Biochemist: Which two sequences are we working from? Number each one straight through from its first residue, so the nanobody's numbers won't match antibody schemes.

Structural biologist: The target is holo-[acyl-carrier-protein] synthase from Clostridiales bacterium, the enzyme that loads the phosphopantetheine arm onto acyl carrier protein.
Target: MIKGVGLDLCEISRMEGKLTDERFLNRFFTSDEVSYIHSKGKCAAQTLAGLFAAKEALAKALGTGIAFDLKDVSVRHDEAGRPGYTLSGRVEQLAGGDRFHLSVSHDGGMAAAVCIREGQE
Starting nanobody: DVQLQESGGGSVQAGGSLTLSCTASGLELEFSNVGWYRQAPGKERELIATIDFIDRVSYKDSVQGRFIITRDNTGDNTKSTVTLQMNRLKPEDTAVYYCNTRDVGSQEDTWGQGTRVTVSS

Backbone model:
Amino acid sequence: MIKGVGLDLCEISRMEGKLTDERFLNRFFTSDEVSYIHSKGKCAAQTLAGLFAAKEALAKALGTGIAFDLKDVSVRHDEAGRPGYTLSGRVEQLAGGDRFHLSVSHDGGMAAAVCIREGQE
Amino acid sequence: DVQLQESGGGSVQAGGSLTLSCTASGLELEFSNVGWYRQAPGKERELIATIDFIDRVSYKDSVQGRFIITRDNTGDNTKSTVTLQMNRLKPEDTAVYYCNTRDVGSQEDTWGQGTRVTVSS
């Protein structure tokens, strides 16, 4: 059963200056996520925007807004490059065992993320 | 302890401009969601402008195009300031103006003491 859907759009240009802002990155992203962002070279800004949009989309799908540490939402990629969530801390407790599906895309200077919250049977 | 201080209020004739400032102690405004509210005599406090922790802004229709909210971050180790530039002021803008902030991940708001704005015709 779908319990919630969250969509977020993030301007890529807004994130360009944040790539070198270590306080911003360390405040909102895990060390693994920061390493991933920096590994993307000229696509680092769009990658950061996509990861940020993914965290916002999850908060919207939960219906709580950002009432938790954003580092407790980690976005990881499988061998095929597909993004997914790893939840910990307070956000894991709020999740209540539900599944969160993620899709990320970017076009026209925007990154977009959609999160679908799926309840347990 | 977190404290907010508004400044820049005063009296001005219709058509004039004022700039309000919000500063904080015990909290860095750099990564905070900040809102400007106002309360006219005999009316409820109303939200008129917001700037979120990645500098996305929104405005109430009654001030759209006349008021501009901005955040000025002055470096890695200095305090940030949030300002409200109020242009083409009308007598209907007469109110006490408050800034409000919520740190990302917090569920509690912090309010300033307010600054009075009087617009005479």

Biochemist: What does the site look like, and how far can we trust what follows?

Structural biologist: It is a greasy patch with charge around it. The target offers F24, F28, F52, I66, F68 and L70, alongside basic R14, K18, R23 and R27 and acidic D8 and E56. The starting binder meets it with E30 and F31 in CDR1, F53, I54, D55 and R56 in CDR2, and V104 in CDR3. Every structure and every verdict on binding here is computed; nothing has been measured.

Biochemist: Trial 1 is F31Y/D55N. Does it bind better or worse than the incumbent, here the starting design?

Structural biologist: Worse; binding is predicted to drop, so the incumbent stays. F31 packs against the target's R23, F24, R27 and F28, while D55 makes a backbone hydrogen bond to R14. The model can't place either replacement reliably. Perhaps tyrosine's added hydroxyl suits the greasy contact poorly, but D55N could equally be to blame.

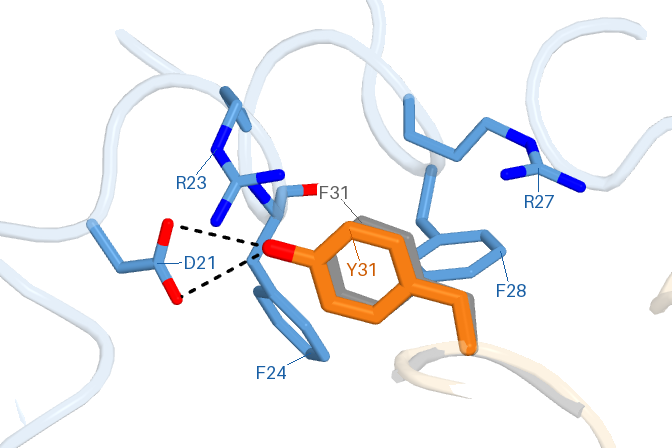
Close-up of F31Y near the target's D21, R23, F24, R27 and F28, with the old side chain in gray, the new one in orange and the target's residues in blue. The close-ups each come from a single predicted structure, whose polar contacts are dashed; some don't hold up in repeat predictions, and the text doesn't count them.

Biochemist: Trial 2 is E30Q/R102E. How does it change binding?

Structural biologist: It is predicted to boost it, and this double mutant becomes the incumbent. E30 has a salt bridge with the target's R23 but also sits near D21, another acid. Q30 only grazes both. Easing the repulsion from D21 may outweigh the lost salt bridge. R102 has no steady contact before or after the change to glutamate, so its share is unknown.

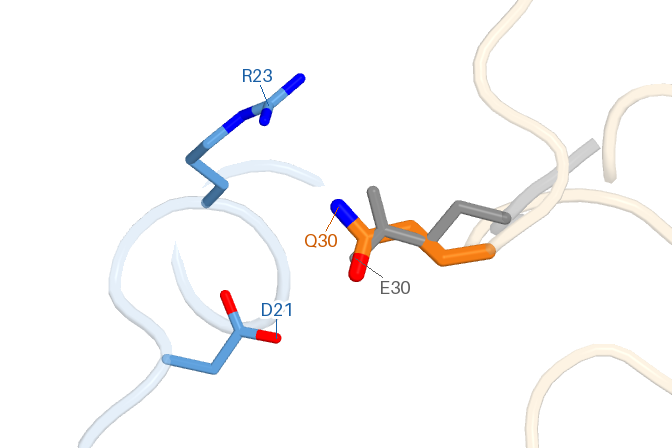
Close-up of E30Q with the target's D21 and R23.

Biochemist: Trial 3 is F31D/F53V. Does the binder hold the target more or less avidly?

Structural biologist: Less avidly, by the prediction, and the incumbent stays. D31 gains a salt bridge with the target's R23 but loses F24 and F28. V53 keeps F28 and F52 but gives up F24, I66 and L70. The whole pose shifts, and V104 loses its contacts with R27 and F28. The likely reason is that one new charge pair doesn't repay so much lost greasy surface.

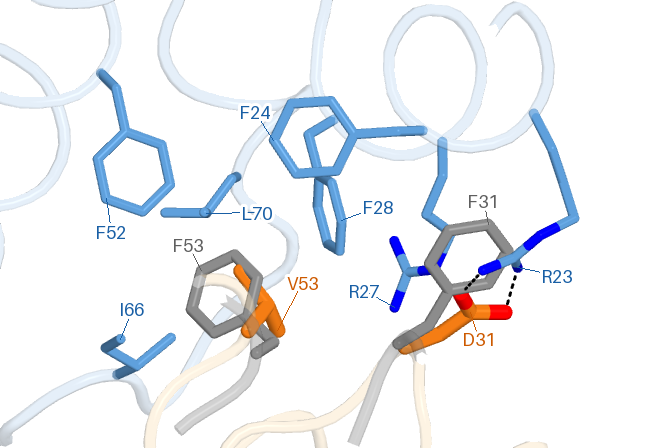
Close-up of F31D and F53V with the target's R23, F24, R27, F28, F52, I66 and L70.

Biochemist: Trial 4 is R56K/V104I, two conservative-looking mutations. Better or worse?

Structural biologist: Far worse, by the prediction, so neither is kept. R56 forms salt bridges with the target's D8 and E56 and lies against R14; V104 makes a backbone hydrogen bond to R27 and touches F28. The model finds no dependable placement for K56 or I104. Lysine keeps the charge, so charge alone may not be enough at 56, though isoleucine's extra bulk could also be the problem.

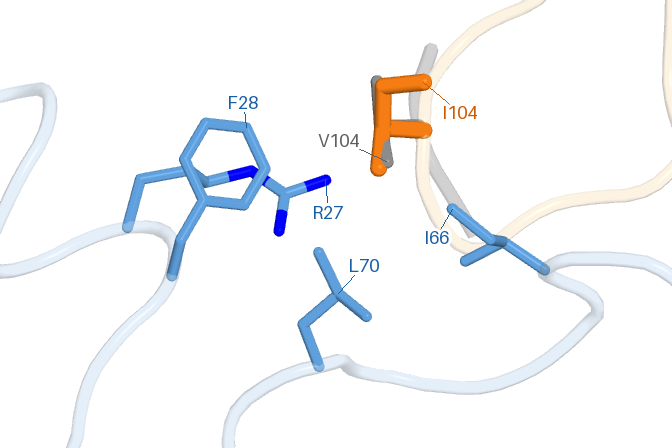
Close-up of V104I with the target's R27, F28, I66 and L70.

Biochemist: Trial 5 is F31L/Q107G. What does it do to binding?

Structural biologist: It is expected to improve it, and both mutations carry forward. L31 touches the same four target residues as F31 did: R23, F24, R27 and F28. Q107 had rested on A67, and G107 makes no steady contact. The contact list doesn't explain the gain; it shows only that a greasy, non-aromatic side chain can serve at 31.

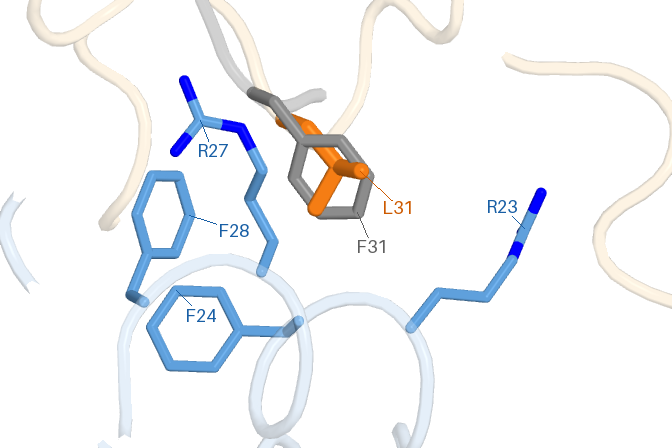
Close-up of F31L with the target's R23, F24, R27 and F28.

Biochemist: Trial 6 is D55G/G105S. More avid or less?

Structural biologist: Much less avid, as modelled, and the incumbent stands. D55 pairs its charge with the target's K18 and makes a backbone hydrogen bond to R14. G105 shares a backbone-to-backbone hydrogen bond with F68. Neither new residue is placed with confidence. Glycine certainly can't replace aspartate's charge, but the serine may contribute too.

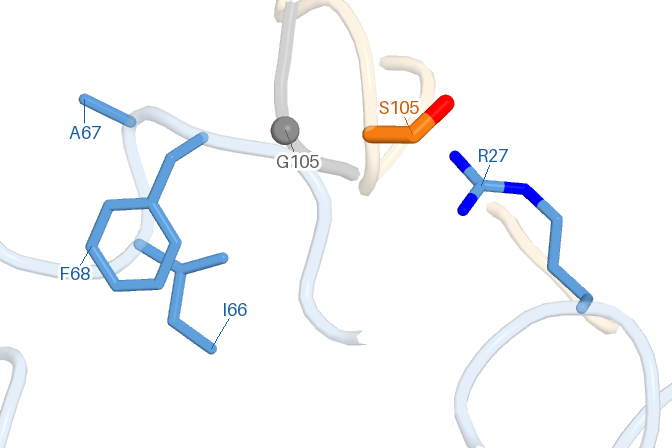
Close-up of G105S, laid onto the earlier design's pose, with the target's R27, I66, A67 and F68.

Biochemist: Trial 7 is E108P/D109Q, late in CDR3. Better or worse than the incumbent?

Structural biologist: Far worse, the model predicts, so the incumbent remains. Neither E108 nor D109 steadily touches the target, so no lost contact accounts for this. Proline is rigid and may disturb the loop that carries V104 and G105, but that is an inference.

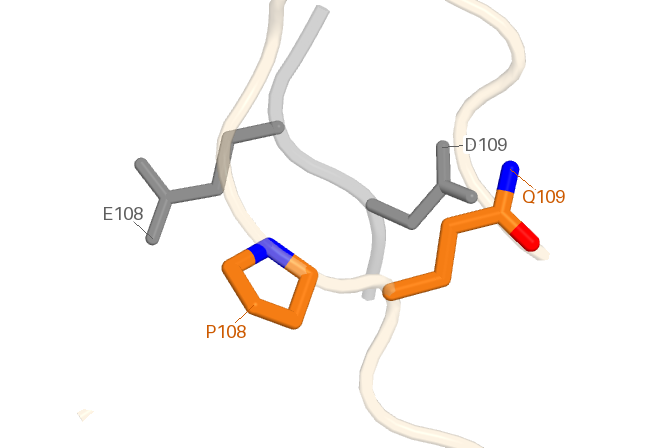
Close-up of E108P and D109Q, laid onto the earlier design's pose, with no target residue close enough to be drawn.

Biochemist: Trial 8 is F53I/R56T. How does binding change?

Structural biologist: It is predicted to erode badly, and the mutations are dropped. F53 reaches the target's F24, F28, F52, I66 and L70, while R56 packs against R14 and pairs with E56. Threonine has no charge to offer E56, and isoleucine is greasy but not aromatic. The pair leaves the model without a trustworthy pose, and their effects can't be separated.

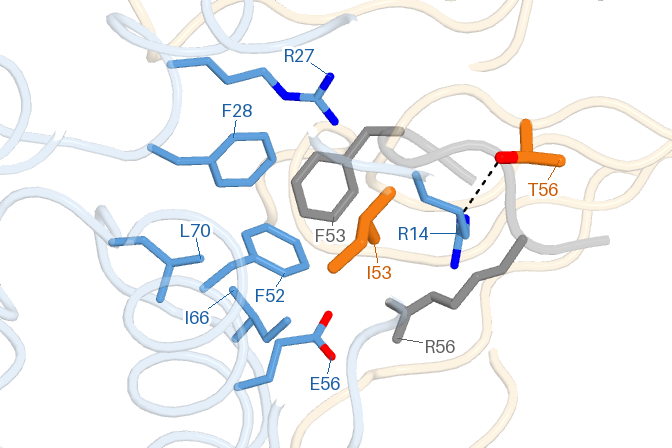
Close-up of F53I and R56T with the target's R14, R27, F28, F52, E56, I66 and L70.

Biochemist: Trial 9 is Q30R/G105W. Does the binder hold on more or less avidly?

Structural biologist: Far less avidly, it is predicted, and the incumbent stays. Q30 only brushes the target's D21 and R23, whereas arginine would bring a positive charge near R23. G105 is the residue bonded through its backbone to F68, and tryptophan is vastly larger. That bulk is a plausible cause, but the new contacts are too uncertain to confirm it.

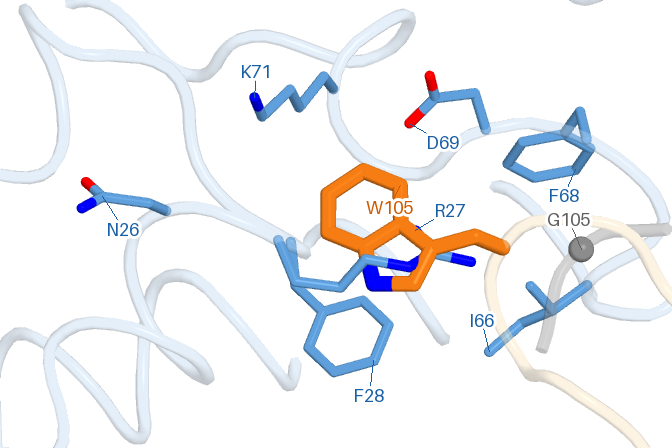
Close-up of G105W, laid onto the earlier design's pose, with the target's N26, R27, F28, I66, F68, D69 and K71.

Biochemist: Trial 10 is F53A/V104L. Better or worse?

Structural biologist: Far worse, in the prediction; the incumbent holds. A53 keeps only the target's F28 out of five contacts, and L104 merely grazes R27, without V104's hydrogen bond. R56 swaps its E56 salt bridge for one with D8, and D55 loses K18. Alanine is probably too small to cover the patch, though V104L may add to the damage.

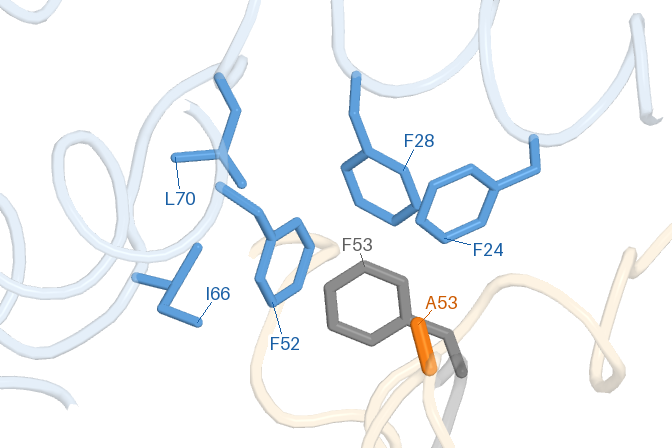
Close-up of F53A with the target's F24, F28, F52, I66 and L70.

Biochemist: Trial 11 is S58K/D109Q. What happens to binding?

Structural biologist: It is predicted to strengthen, and the pair joins the incumbent. Neither position steadily touches the target before or after, so the contacts offer no explanation. D109Q also appeared beside E108P in trial 7. Its presence in a better design makes the proline the likelier culprit there, unless K58 is compensating.

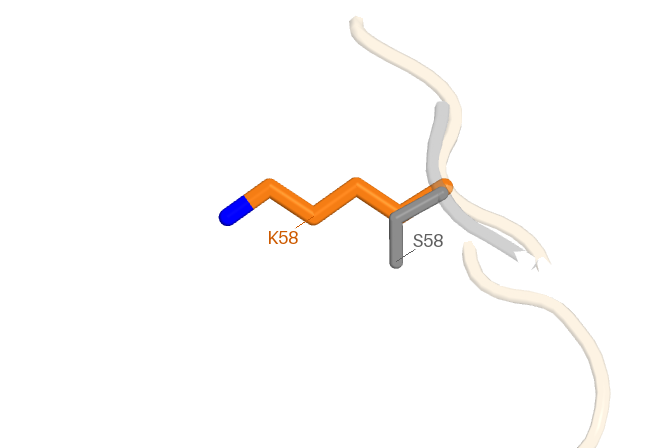
Close-up of S58K, with no target residue close enough to be drawn.

Biochemist: Trial 12 is F53L/R56V. More avid or less?

Structural biologist: Much less, by the model's reckoning, and neither is adopted. L53 holds the target's F28 and F52 but loses F24, I66 and L70. V56 still touches R14 but, being uncharged, drops the salt bridge with E56. The pose shifts, costing D55 its link to K18 and V104 its bond to R27. Leucine, accepted at 31, doesn't reproduce phenylalanine's reach at 53.

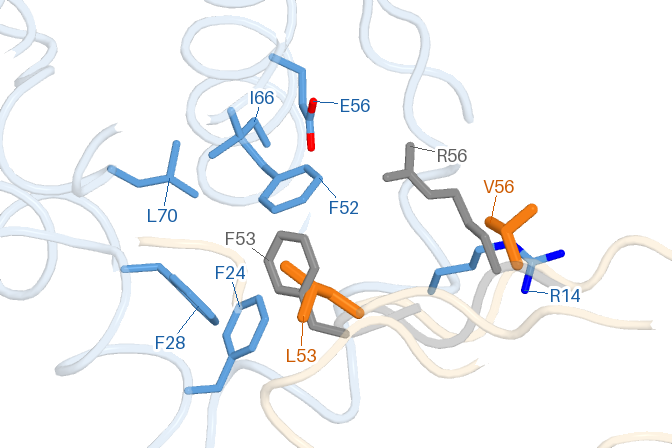
Close-up of F53L and R56V with the target's R14, F24, F28, F52, E56, I66 and L70.

Biochemist: Trial 13 is L31V/G105S. Does it bind better or worse?

Structural biologist: Worse, according to the prediction, so the incumbent stays. V31 still packs on the target's R23, F24, R27 and F28, so the loss doesn't show there. S105 trades the backbone bond with F68 for a hydrogen bond to R27. Elsewhere F53 loses F24, V104 loses its bond to R27, and the binder's R71 comes near K18, a like charge. The serine looks the likelier problem, but that isn't proven.

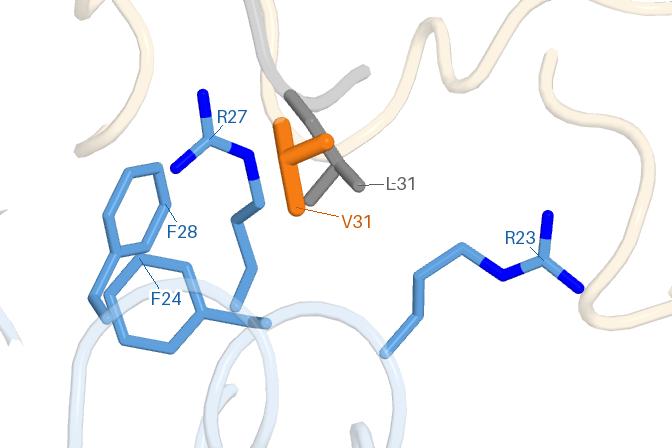
Close-up of L31V with the target's R23, F24, R27 and F28.

Biochemist: Trial 14 is R56G/V104A. How does binding fare?

Structural biologist: It is predicted to suffer heavily, and the incumbent is unchanged. Glycine removes the side chain that packs on the target's R14 and pairs with E56. Alanine leaves less greasy surface than V104 offers F28. Neither is placed confidently, and the blame can't be divided.

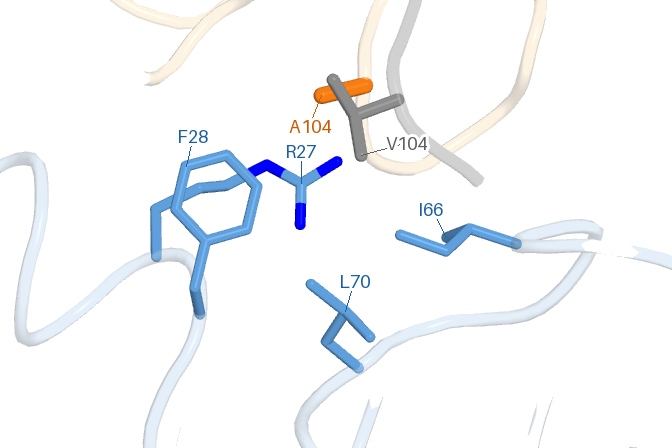
Close-up of V104A, laid onto the earlier design's pose, with the target's R27, F28, I66 and L70.

Biochemist: Trial 15 is L31A/D103E. More or less avid?

Structural biologist: Far less avid, as computed, and neither is kept. A31 touches only the target's F28, where L31 packs on R23, F24 and R27. E103 preserves D103's salt bridge with R27, yet G105 loses its bond to F68. Alanine's small size is the simplest explanation, though the longer acid may play a part.

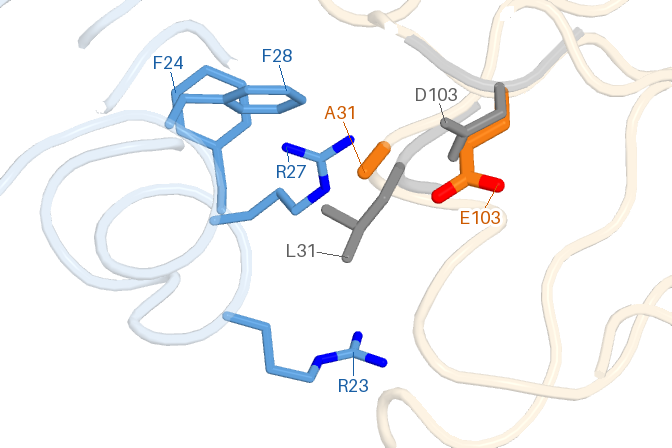
Close-up of L31A and D103E with the target's R23, F24, R27 and F28.

Biochemist: Trial 16 is F53Y/I54N. Better or worse?

Structural biologist: Far worse, the prediction says, and the incumbent stands. I54 packs on the target's R14, M15, F24 and F52, beside F53's own greasy contacts. Both mutations add polarity there, which may be the trouble. No reliable pose emerges, so tyrosine isn't judged on its own.

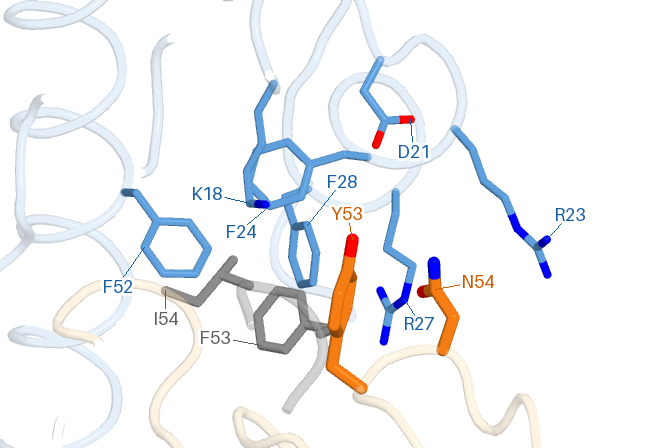
Close-up of F53Y and I54N with the target's K18, D21, R23, F24, R27, F28 and F52.

Biochemist: Trial 17 is F53K/D103E. What does it do?

Structural biologist: It is predicted to weaken binding severely, and it is rejected. K53 gains a salt bridge with the target's E56, but R56 loses its own, so one pairing replaces another. F24 and I66 are no longer covered, E103 only grazes A67 instead of pairing with R27, and V104 loses both its contacts as the pose shifts.

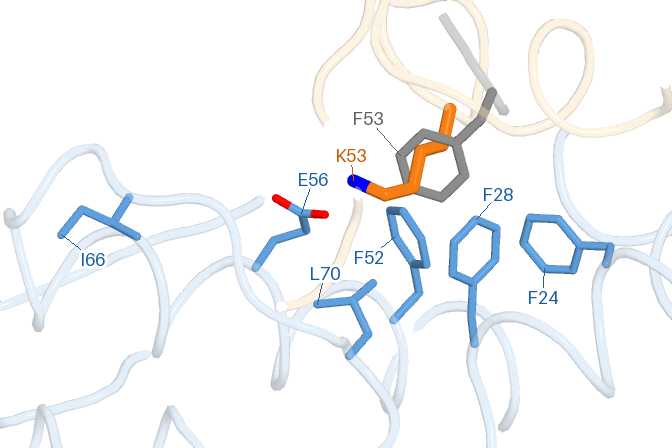
Close-up of F53K with the target's F24, F28, F52, E56, I66 and L70.

Biochemist: So which design is best overall?

Structural biologist: The one from trial 11, carrying E30Q/R102E/F31L/Q107G/S58K/D109Q. It is predicted to bind far better than the start, with moderate confidence in its interface.
Final nanobody: DVQLQESGGGSVQAGGSLTLSCTASGLELQLSNVGWYRQAPGKERELIATIDFIDRVKYKDSVQGRFIITRDNTGDNTKSTVTLQMNRLKPEDTAVYYCNTEDVGSGEQTWGQGTRVTVSS

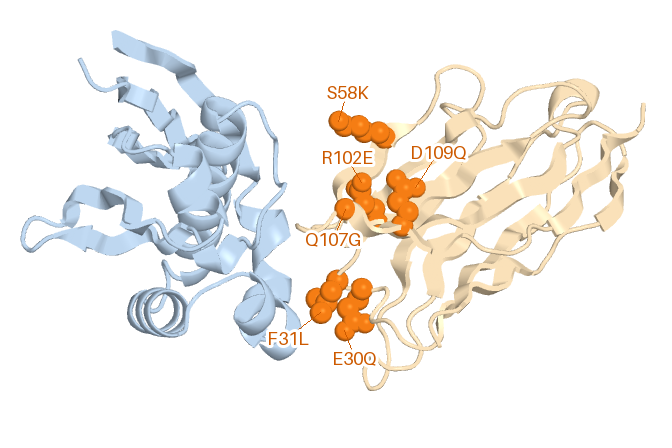
The whole final complex, with the target in pale blue, the binder in pale orange and the side chains that differ from the start as orange spheres.

Biochemist: What does this target want from a binder?

Structural biologist: The predictions favor a broad aromatic at binder position 53, over the target's F24, F28, F52, I66 and L70. Valine, isoleucine, alanine, leucine, tyrosine and lysine all sit in losing designs, though always with a partner mutation. Position 31 favors a sizeable greasy side chain: leucine sits in the best design, while aspartate and alanine lose contacts. I54 should probably stay greasy.

Around that core, keep R56 for the target's E56 and R14; lysine, threonine, valine and glycine all appear in failures. Keep D55 for K18 and R14, and D103 for R27. In CDR3, V104 and G105 seem best left alone: every design changing either one loses, though never as a single mutation. At position 30, glutamine is favored over glutamate near D21.

Avoid trading greasy cover for a lone charge, and be wary of proline at 108. Positions 58, 102, 107 and 109 accept change in the improved designs, but the contacts don't say why, so treat those gains as leads rather than rules.